# Reshaping an antibody Fv against a bacterial secondary thiamine-phosphate synthase enzyme

The starting design is an antibody Fv that sits across loops and strands of a bacterial secondary thiamine-phosphate synthase enzyme. All structures and outcomes here are computed, and none has been measured. Numbering runs sequentially along each chain.

Target: MKSILSRQGIETARDSEVIDITDVVKSVVAESGVQDGVVYVTTMHTTTGIMVNEGLTDVEDDILSMLERVSPEIGDYRHQRFLPSDGQMAVNSISHQRSHLTGIQVVFPIVNGSMVMGGRQTIYFAEFDGPLYREYVVHILGV

Starting design: VH: EVQLQESGPSLVKPSQTLSLTCSVTGDSVTSSRWSWIRKFPGNKLEYMGYIRGKDKTFYHPSLKSRISITRDTSKNQYYLQLNSVTTEDTATYYCARGFNDYWGQGTSVTVSS VL: DIVLTQSPATLSVTPGDSVSLSCRASQSVDHLLHWYQQKSHESPRLLIKYASERMSGIPSRFSGSGSGTDFTLSINSVETEDFGMYFCQQSYTDPYTFGGGTKLEIK

Predicted starting complex, target first:
Amino acid sequence: MKSILSRQGIETARDSEVIDITDVVKSVVAESGVQDGVVYVTTMHTTTGIMVNEGLTDVEDDILSMLERVSPEIGDYRHQRFLPSDGQMAVNSISHQRSHLTGIQVVFPIVNGSMVMGGRQTIYFAEFDGPLYREYVVHILGV
Amino acid sequence: EVQLQESGPSLVKPSQTLSLTCSVTGDSVTSSRWSWIRKFPGNKLEYMGYIRGKDKTFYHPSLKSRISITRDTSKNQYYLQLNSVTTEDTATYYCARGFNDYWGQGTSVTVSS
Amino acid sequence: DIVLTQSPATLSVTPGDSVSLSCRASQSVDHLLHWYQQKSHESPRLLIKYASERMSGIPSRFSGSGSGTDFTLSINSVETEDFGMYFCQQSYTDPYTFGGGTKLEIK
């Protein structure tokens, strides 16, 4: 049983965006040499997320719009008023909420050295408080 | 191609306010991160601060009482304002985008009586 | 503030020589260290980001290595256009800081 952990850095360009990391994840799996196992893709930040959806710009925009409606920019948030971080005041409560709704991890099987994915599945790193340098891990368990 | 150009006075008197403009082409100041960096005589560089996202700012702690970084989306420009300058603020001032992958040409500012 | 100490302050070489420039951090900056070149009368140019990632358009004779507190910029077979100032910069913690620079000059 191998346990291979790869740290991945990513520069986000917007305050909110989703970035297709599918090819990076596939490359890490291929380079691992694991033939049968599981890959975990996990963000290391509480204001980001990992998600799988269809790799179309319209779907990406609709997901970001939905998150804005559920966790609106303007609201009465405790993190905004009582925990002044990031140099001034805490102004990123919506980013934590969007991270919570999106989730921090996705998982895929590895069979015969390849990830088992549906044809329309794209793996995204989601940024909710950027632009920032971020990290996620690609963790592979198997043989 | 993204281009940045600094503009403003080359001479400012002590105790006055230094005001500089960065004009941006090839990208929008409403996205990304927009920084001010200065180089003192003697080749010392200082990261002064940036503006990003929904007008979130970061300022170097030593400048925090005197510095303001703002932007004007209609002109696609962002600005540095440094209050109460002294001769120690004499430097070449640069604007830069993102993670410092695009820089302006720099503008030399002298603070002198 | 994290202090970055560059050495040597000046490095005199002949074109064709291979050189290494050192940057030492006062505490760990992980791999969040970047290298810039600044030639006379020019703006700084980002050469290497995150210790070892060469920027697009930068010649392969430039390479970066290191992590934690000790970092090296290597130039294999220096060319005449490489003379100028080299700065390291950390983005691990605010405020971001620069090193004092190394001047690479013709012998």

Heavy-chain Arg52, Lys54 and Lys56 face the target's acidic loop residues Asp15, Glu73 and Asp129, while heavy-chain Phe99 rests against its Glu11 and Leu132. The light chain meets the neighbouring strands, around the target's Glu11 and Tyr133.

## Step 1: heavy-chain Lys54Leu/Phe99Asn

What happens when Lys54 becomes leucine and Phe99 becomes asparagine?

Result: Predicted affinity falls sharply, and no reliable pose emerges. Leucine cannot form the salt bridges that Lys54, in CDR-H2, makes with the target's Asp15 and Glu73. Asparagine lacks the CDR-H3 ring that lies against the target's Glu11 and Leu132. Either change could be responsible.

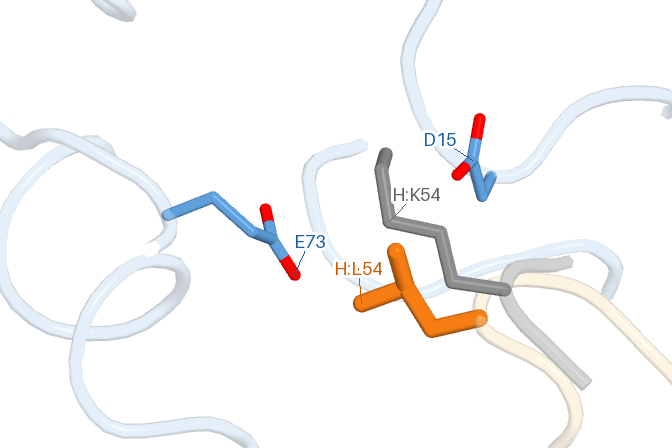
Heavy-chain Lys54Leu is overlaid on the earlier pose, with the old side chain gray, the new one orange and target Asp15 and Glu73 blue. Here and below, any dashes link polar atoms that lie close in one sampled model; the text follows the consensus of the predictions, so the two can differ.

## Step 2: heavy-chain Arg33Thr/Thr57Asn

How does the design fare with threonine at 33 in CDR-H1 and asparagine at 57 in CDR-H2?

Result: The predicted loss is large, and the pose becomes uncertain. Arg33 only grazes the target's Pro131, and Thr57 its Gln88, so these contacts do not explain the drop.

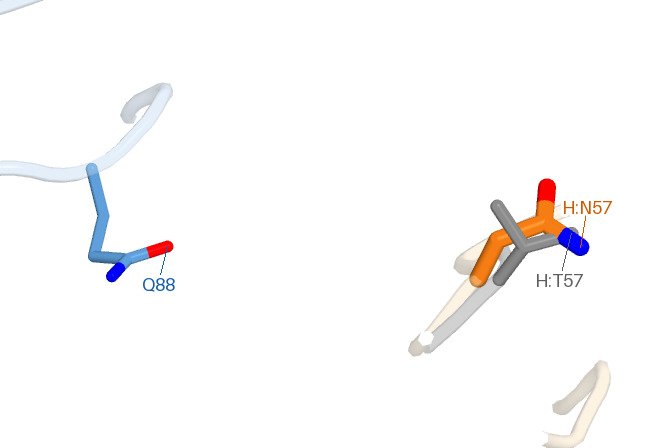
Heavy-chain Thr57Asn is shown with target Gln88.

## Step 3: heavy-chain Ser32Asp/light-chain His31Lys

What follows from adding a charge to the first CDR of each chain?

Result: The variant is far inferior by the score and cannot be placed reliably. Heavy-chain Ser32 makes a backbone hydrogen bond with the target's Ala13, where aspartate may be repelled by the target's nearby Asp15. Light-chain His31 packs against and hydrogen-bonds to the target's Tyr133, and lysine may substitute poorly for its ring.

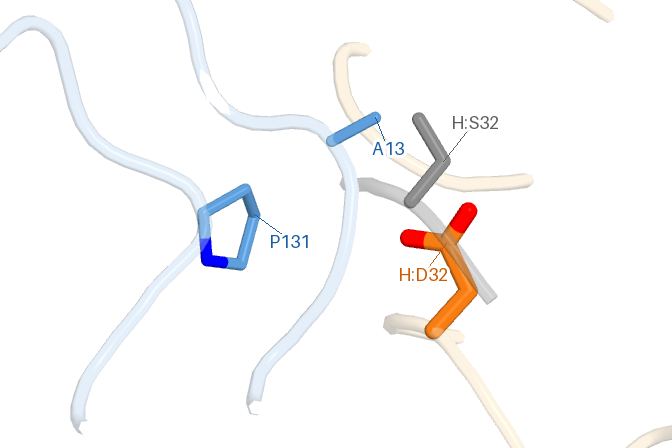
Heavy-chain Ser32Asp is shown with target Ala13 and Pro131.

## Step 4: heavy-chain Arg33Lys/light-chain His31Trp

What do lysine at heavy-chain 33 and a larger ring at light-chain 31 do?

Result: Predicted affinity holds about level, so the starting design remains the best design so far. Lysine, like arginine, just brushes the target's Pro131. Tryptophan keeps the hydrogen bond to the target's Tyr133 but packs against its Arg7 and Glu135 instead. Heavy-chain Lys56 loses contact with the target's Val91.

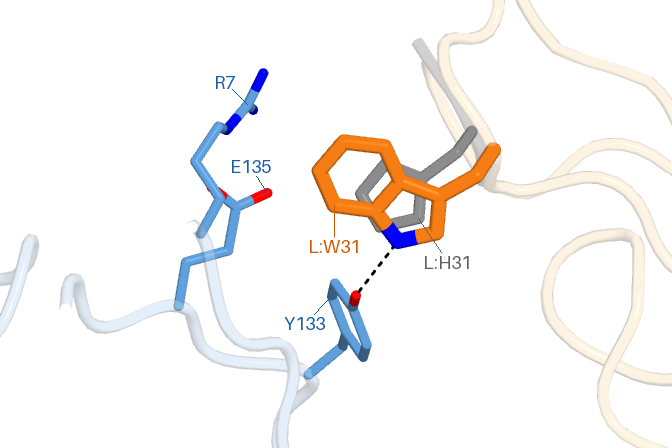
Light-chain His31Trp is shown with target Arg7, Tyr133 and Glu135.

## Step 5: heavy-chain Tyr59His/Phe99Leu

How do histidine at 59 and leucine at 99 compare with the original side chains?

Result: They bring a large predicted loss, with no dependable pose. Tyr59, in CDR-H2, has only a glancing contact with the target's Gln88. Phe99 is more engaged, and leucine, though hydrophobic, may not cover the target's Glu11 and Leu132 as a flat ring does.

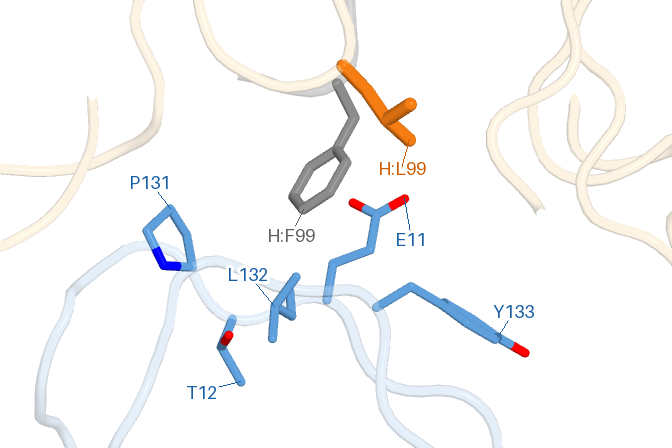
Heavy-chain Phe99Leu is shown with target Glu11, Thr12, Pro131, Leu132 and Tyr133.

## Step 6: heavy-chain Ser32Thr/Arg52Val

What is the effect of branched side chains at 32 and 52?

Result: Predicted affinity falls steeply, and the pose is unresolved. Arg52, in CDR-H2, forms a salt bridge with the target's Asp129 and hydrogen bonds to the backbone of Asp129 and Gly130. Valine's side chain can do neither. Threonine might also crowd the target's Ala13.

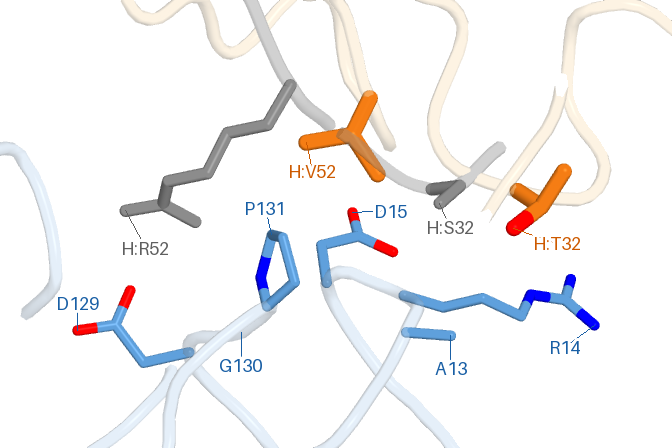
Heavy-chain Arg52Val/Ser32Thr is shown with the target's loops at Ala13 to Asp15 and Asp129 to Pro131.

## Step 7: heavy-chain Tyr59Ala/light-chain His31Arg

What comes of alanine at heavy-chain 59 with arginine at light-chain 31?

Result: By the score the pair is far inferior, and its placement is uncertain. Arginine, like lysine earlier, removes the ring beside the target's Tyr133. That suggests a preference for a ring, but losing heavy-chain Tyr59 could also matter despite its faint target contact.

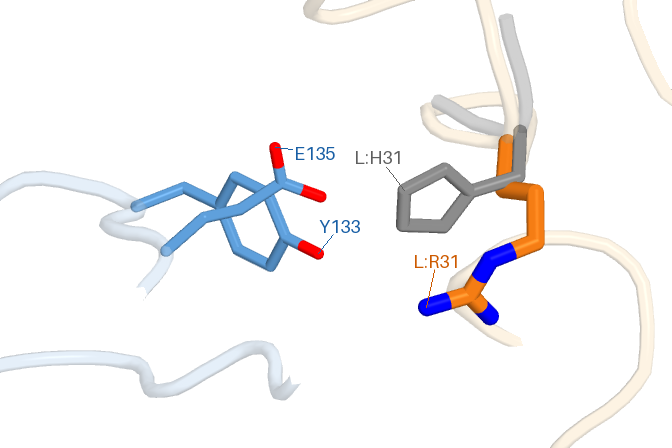
Light-chain His31Arg is overlaid on the earlier pose beside target Tyr133 and Glu135.

## Step 8: heavy-chain Phe99Leu/light-chain Lys49Thr

How does leucine at heavy-chain 99 fare alongside threonine in the light-chain framework?

Result: The predicted loss is again large, without a settled pose. Both original residues touch the target's Glu11, and light-chain Lys49 forms a salt bridge with it that short, neutral threonine cannot supply.

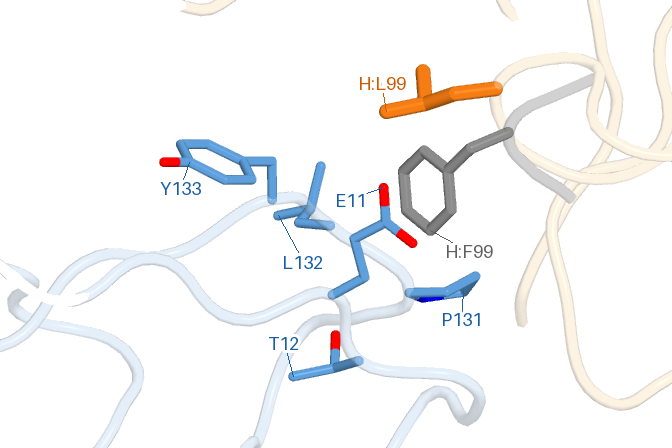
Heavy-chain Phe99Leu is overlaid on the earlier pose, with target Glu11, Leu132 and their neighbours.

## Step 9: heavy-chain Phe99Leu/light-chain Arg54Leu

What if the accompanying replacement is in light-chain CDR-L2?

Result: Predicted affinity falls a long way, and no trustworthy pose appears. Light-chain Arg54 has no lasting target contact, so suspicion rests on heavy-chain Phe99. Every variant lacking that ring fares badly, although it is never replaced alone.

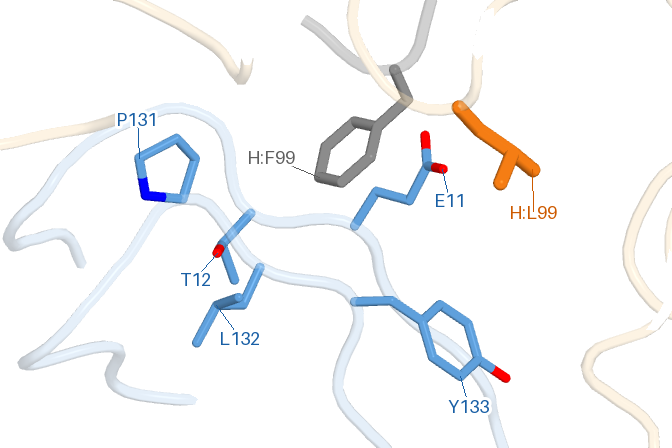
Heavy-chain Phe99Leu is shown with target Glu11, Thr12 and Pro131 to Tyr133.

## Step 10: heavy-chain Ser31Glu/Ser32Gly

What happens when two adjacent CDR-H1 serines become glutamate and glycine?

Result: Predicted affinity rises, and both replacements enter the best design so far. Ser31 has no persistent contact, whereas glutamate hydrogen-bonds to the backbone of the target's Asp15. Gly32 gives up the backbone bond to the target's Ala13 and only skims Ala13 and Pro131. Heavy-chain Phe99 now also reaches the target's Tyr133. Glycine's flexibility may help glutamate settle, but their contributions are not separated.

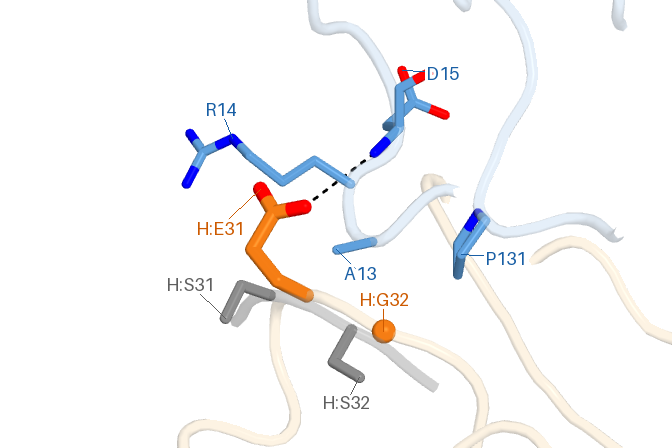
Heavy-chain Ser32Gly/Ser31Glu is shown with target Ala13, Arg14, Asp15 and Pro131.

## Step 11: heavy-chain Arg52Ile/Lys54Arg

How does CDR-H2 respond to isoleucine at 52 and arginine at 54?

Result: The variant is far inferior by the score and is set aside. Isoleucine lies against the target's Gly130, Pro131 and Leu132 but loses arginine's salt bridge and hydrogen bonds. Arg54 keeps the salt bridge to the target's Glu73, loses the one to Asp15 and approaches the target's like-charged Arg98. Heavy-chain Glu31 also loses its hydrogen bond. New packing and backbone bonds apparently do not compensate.

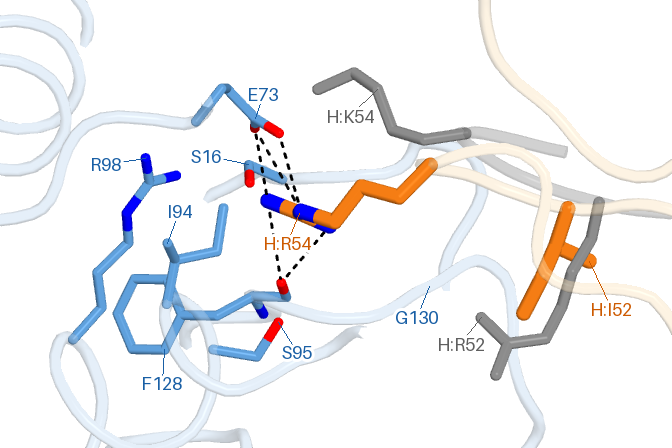
Heavy-chain Lys54Arg/Arg52Ile is shown with target residues including Glu73, Ile94, Arg98, Phe128 and Gly130.

## Step 12: heavy-chain Arg33Met/light-chain Tyr92Arg

What do methionine in CDR-H1 and arginine in CDR-L3 bring?

Result: There is a predicted gain, and both are carried forward. Methionine packs against the target's Pro131, which heavy-chain Arg33 only grazes, and a long, nonpolar side chain plausibly suits that ring. Light-chain 92 makes no stable contact before or after. Light-chain Asp30 moves away from an attraction to the target's Arg7 and a repulsion from its Glu135.

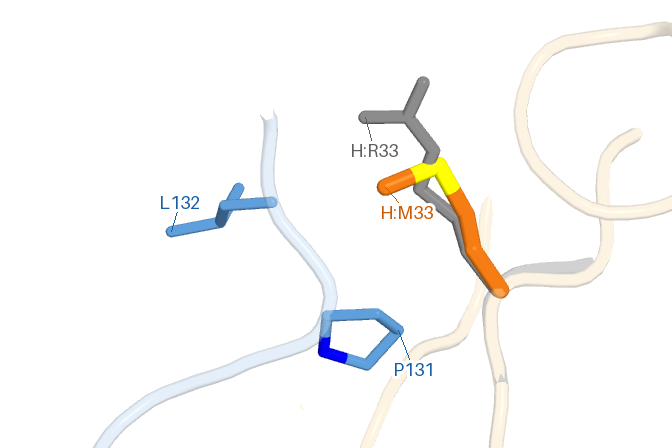
Heavy-chain Arg33Met is shown with target Pro131 and Leu132.

## Step 13: light-chain Ser52Tyr/Arg92Tyr

What follows from placing tyrosine at 52 in CDR-L2 and restoring it at 92?

Result: Predicted affinity is essentially unchanged, and neither replacement is kept. Neither position holds a target contact, though the pose shifts and light-chain Asp30 returns to the target's Arg7 and Glu135. The tie suggests that heavy-chain Met33 supplies most of the previous gain, with Ser52Tyr leaving some doubt.

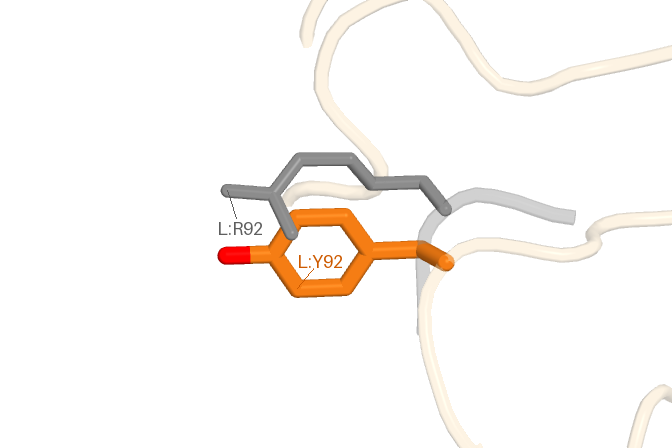
Light-chain Arg92Tyr is shown, with no target residue close enough to draw.

## Step 14: light-chain Asp30Asn/Tyr50Trp

How do an amide in CDR-L1 and a larger ring in CDR-L2 perform?

Result: The pair is superior by the score and is kept. Asp30 has no firm contact in the best design so far, whereas neutral asparagine hydrogen-bonds to the target's Glu135, presumably helped by the absence of repulsion. Tryptophan retains tyrosine's contacts with the target's Glu11 and Tyr133 and extends over Gly9 and Ile10. The pose shifts, broadening the packing of heavy-chain Met33 and Phe99, while light-chain His31 loses its hydrogen bond to the target's Tyr133. Neither replacement can be credited alone.

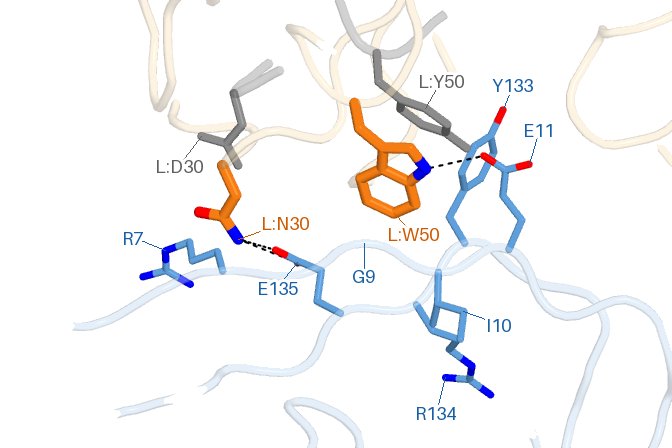
Light-chain Tyr50Trp/Asp30Asn is shown with target Arg7, Gly9 to Glu11 and Tyr133 to Glu135.

## The final design

The best design overall carries heavy-chain Ser31Glu/Ser32Gly/Arg33Met and light-chain Asp30Asn/Tyr50Trp/Tyr92Arg. Its predicted affinity is far above the start's, and its interface is modelled with confidence.

Final design: VH: EVQLQESGPSLVKPSQTLSLTCSVTGDSVTEGMWSWIRKFPGNKLEYMGYIRGKDKTFYHPSLKSRISITRDTSKNQYYLQLNSVTTEDTATYYCARGFNDYWGQGTSVTVSS VL: DIVLTQSPATLSVTPGDSVSLSCRASQSVNHLLHWYQQKSHESPRLLIKWASERMSGIPSRFSGSGSGTDFTLSINSVETEDFGMYFCQQSRTDPYTFGGGTKLEIK

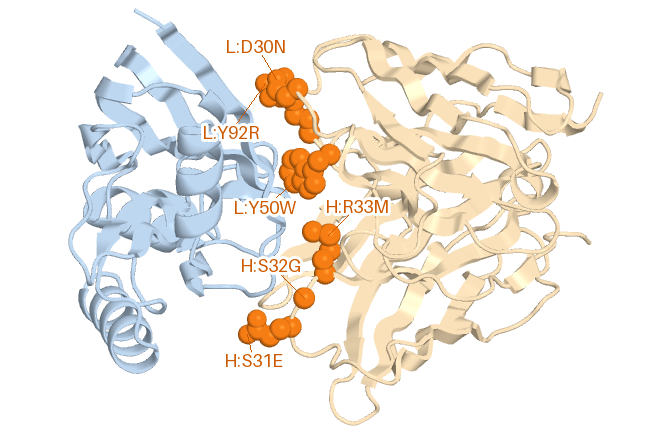
The whole final complex is shown with the target pale blue, the binder pale orange and the changed side chains as orange spheres.

## What this target wants from a binder

The predictions favor positive side chains facing the target's acidic residues: heavy-chain Arg52, Lys54 and Lys56 for Asp129, Glu73 and Asp15, and light-chain Lys49 for Glu11. They also favor broad packing over the target's Gly9 to Thr12 and Pro131 to Tyr133, supplied by heavy-chain Met33 and Phe99 and light-chain Trp50.

Around that core, they favor heavy-chain Glu31 with a small neighbour at 32, a neutral hydrogen-bonding residue at light-chain 30 and a ring at light-chain 31. They disfavor removing the ring at heavy-chain 99, trading the CDR-H2 charges for hydrophobic side chains, or placing lysine or arginine at light-chain 31. Because every replacement comes paired with another, these preferences remain inferences.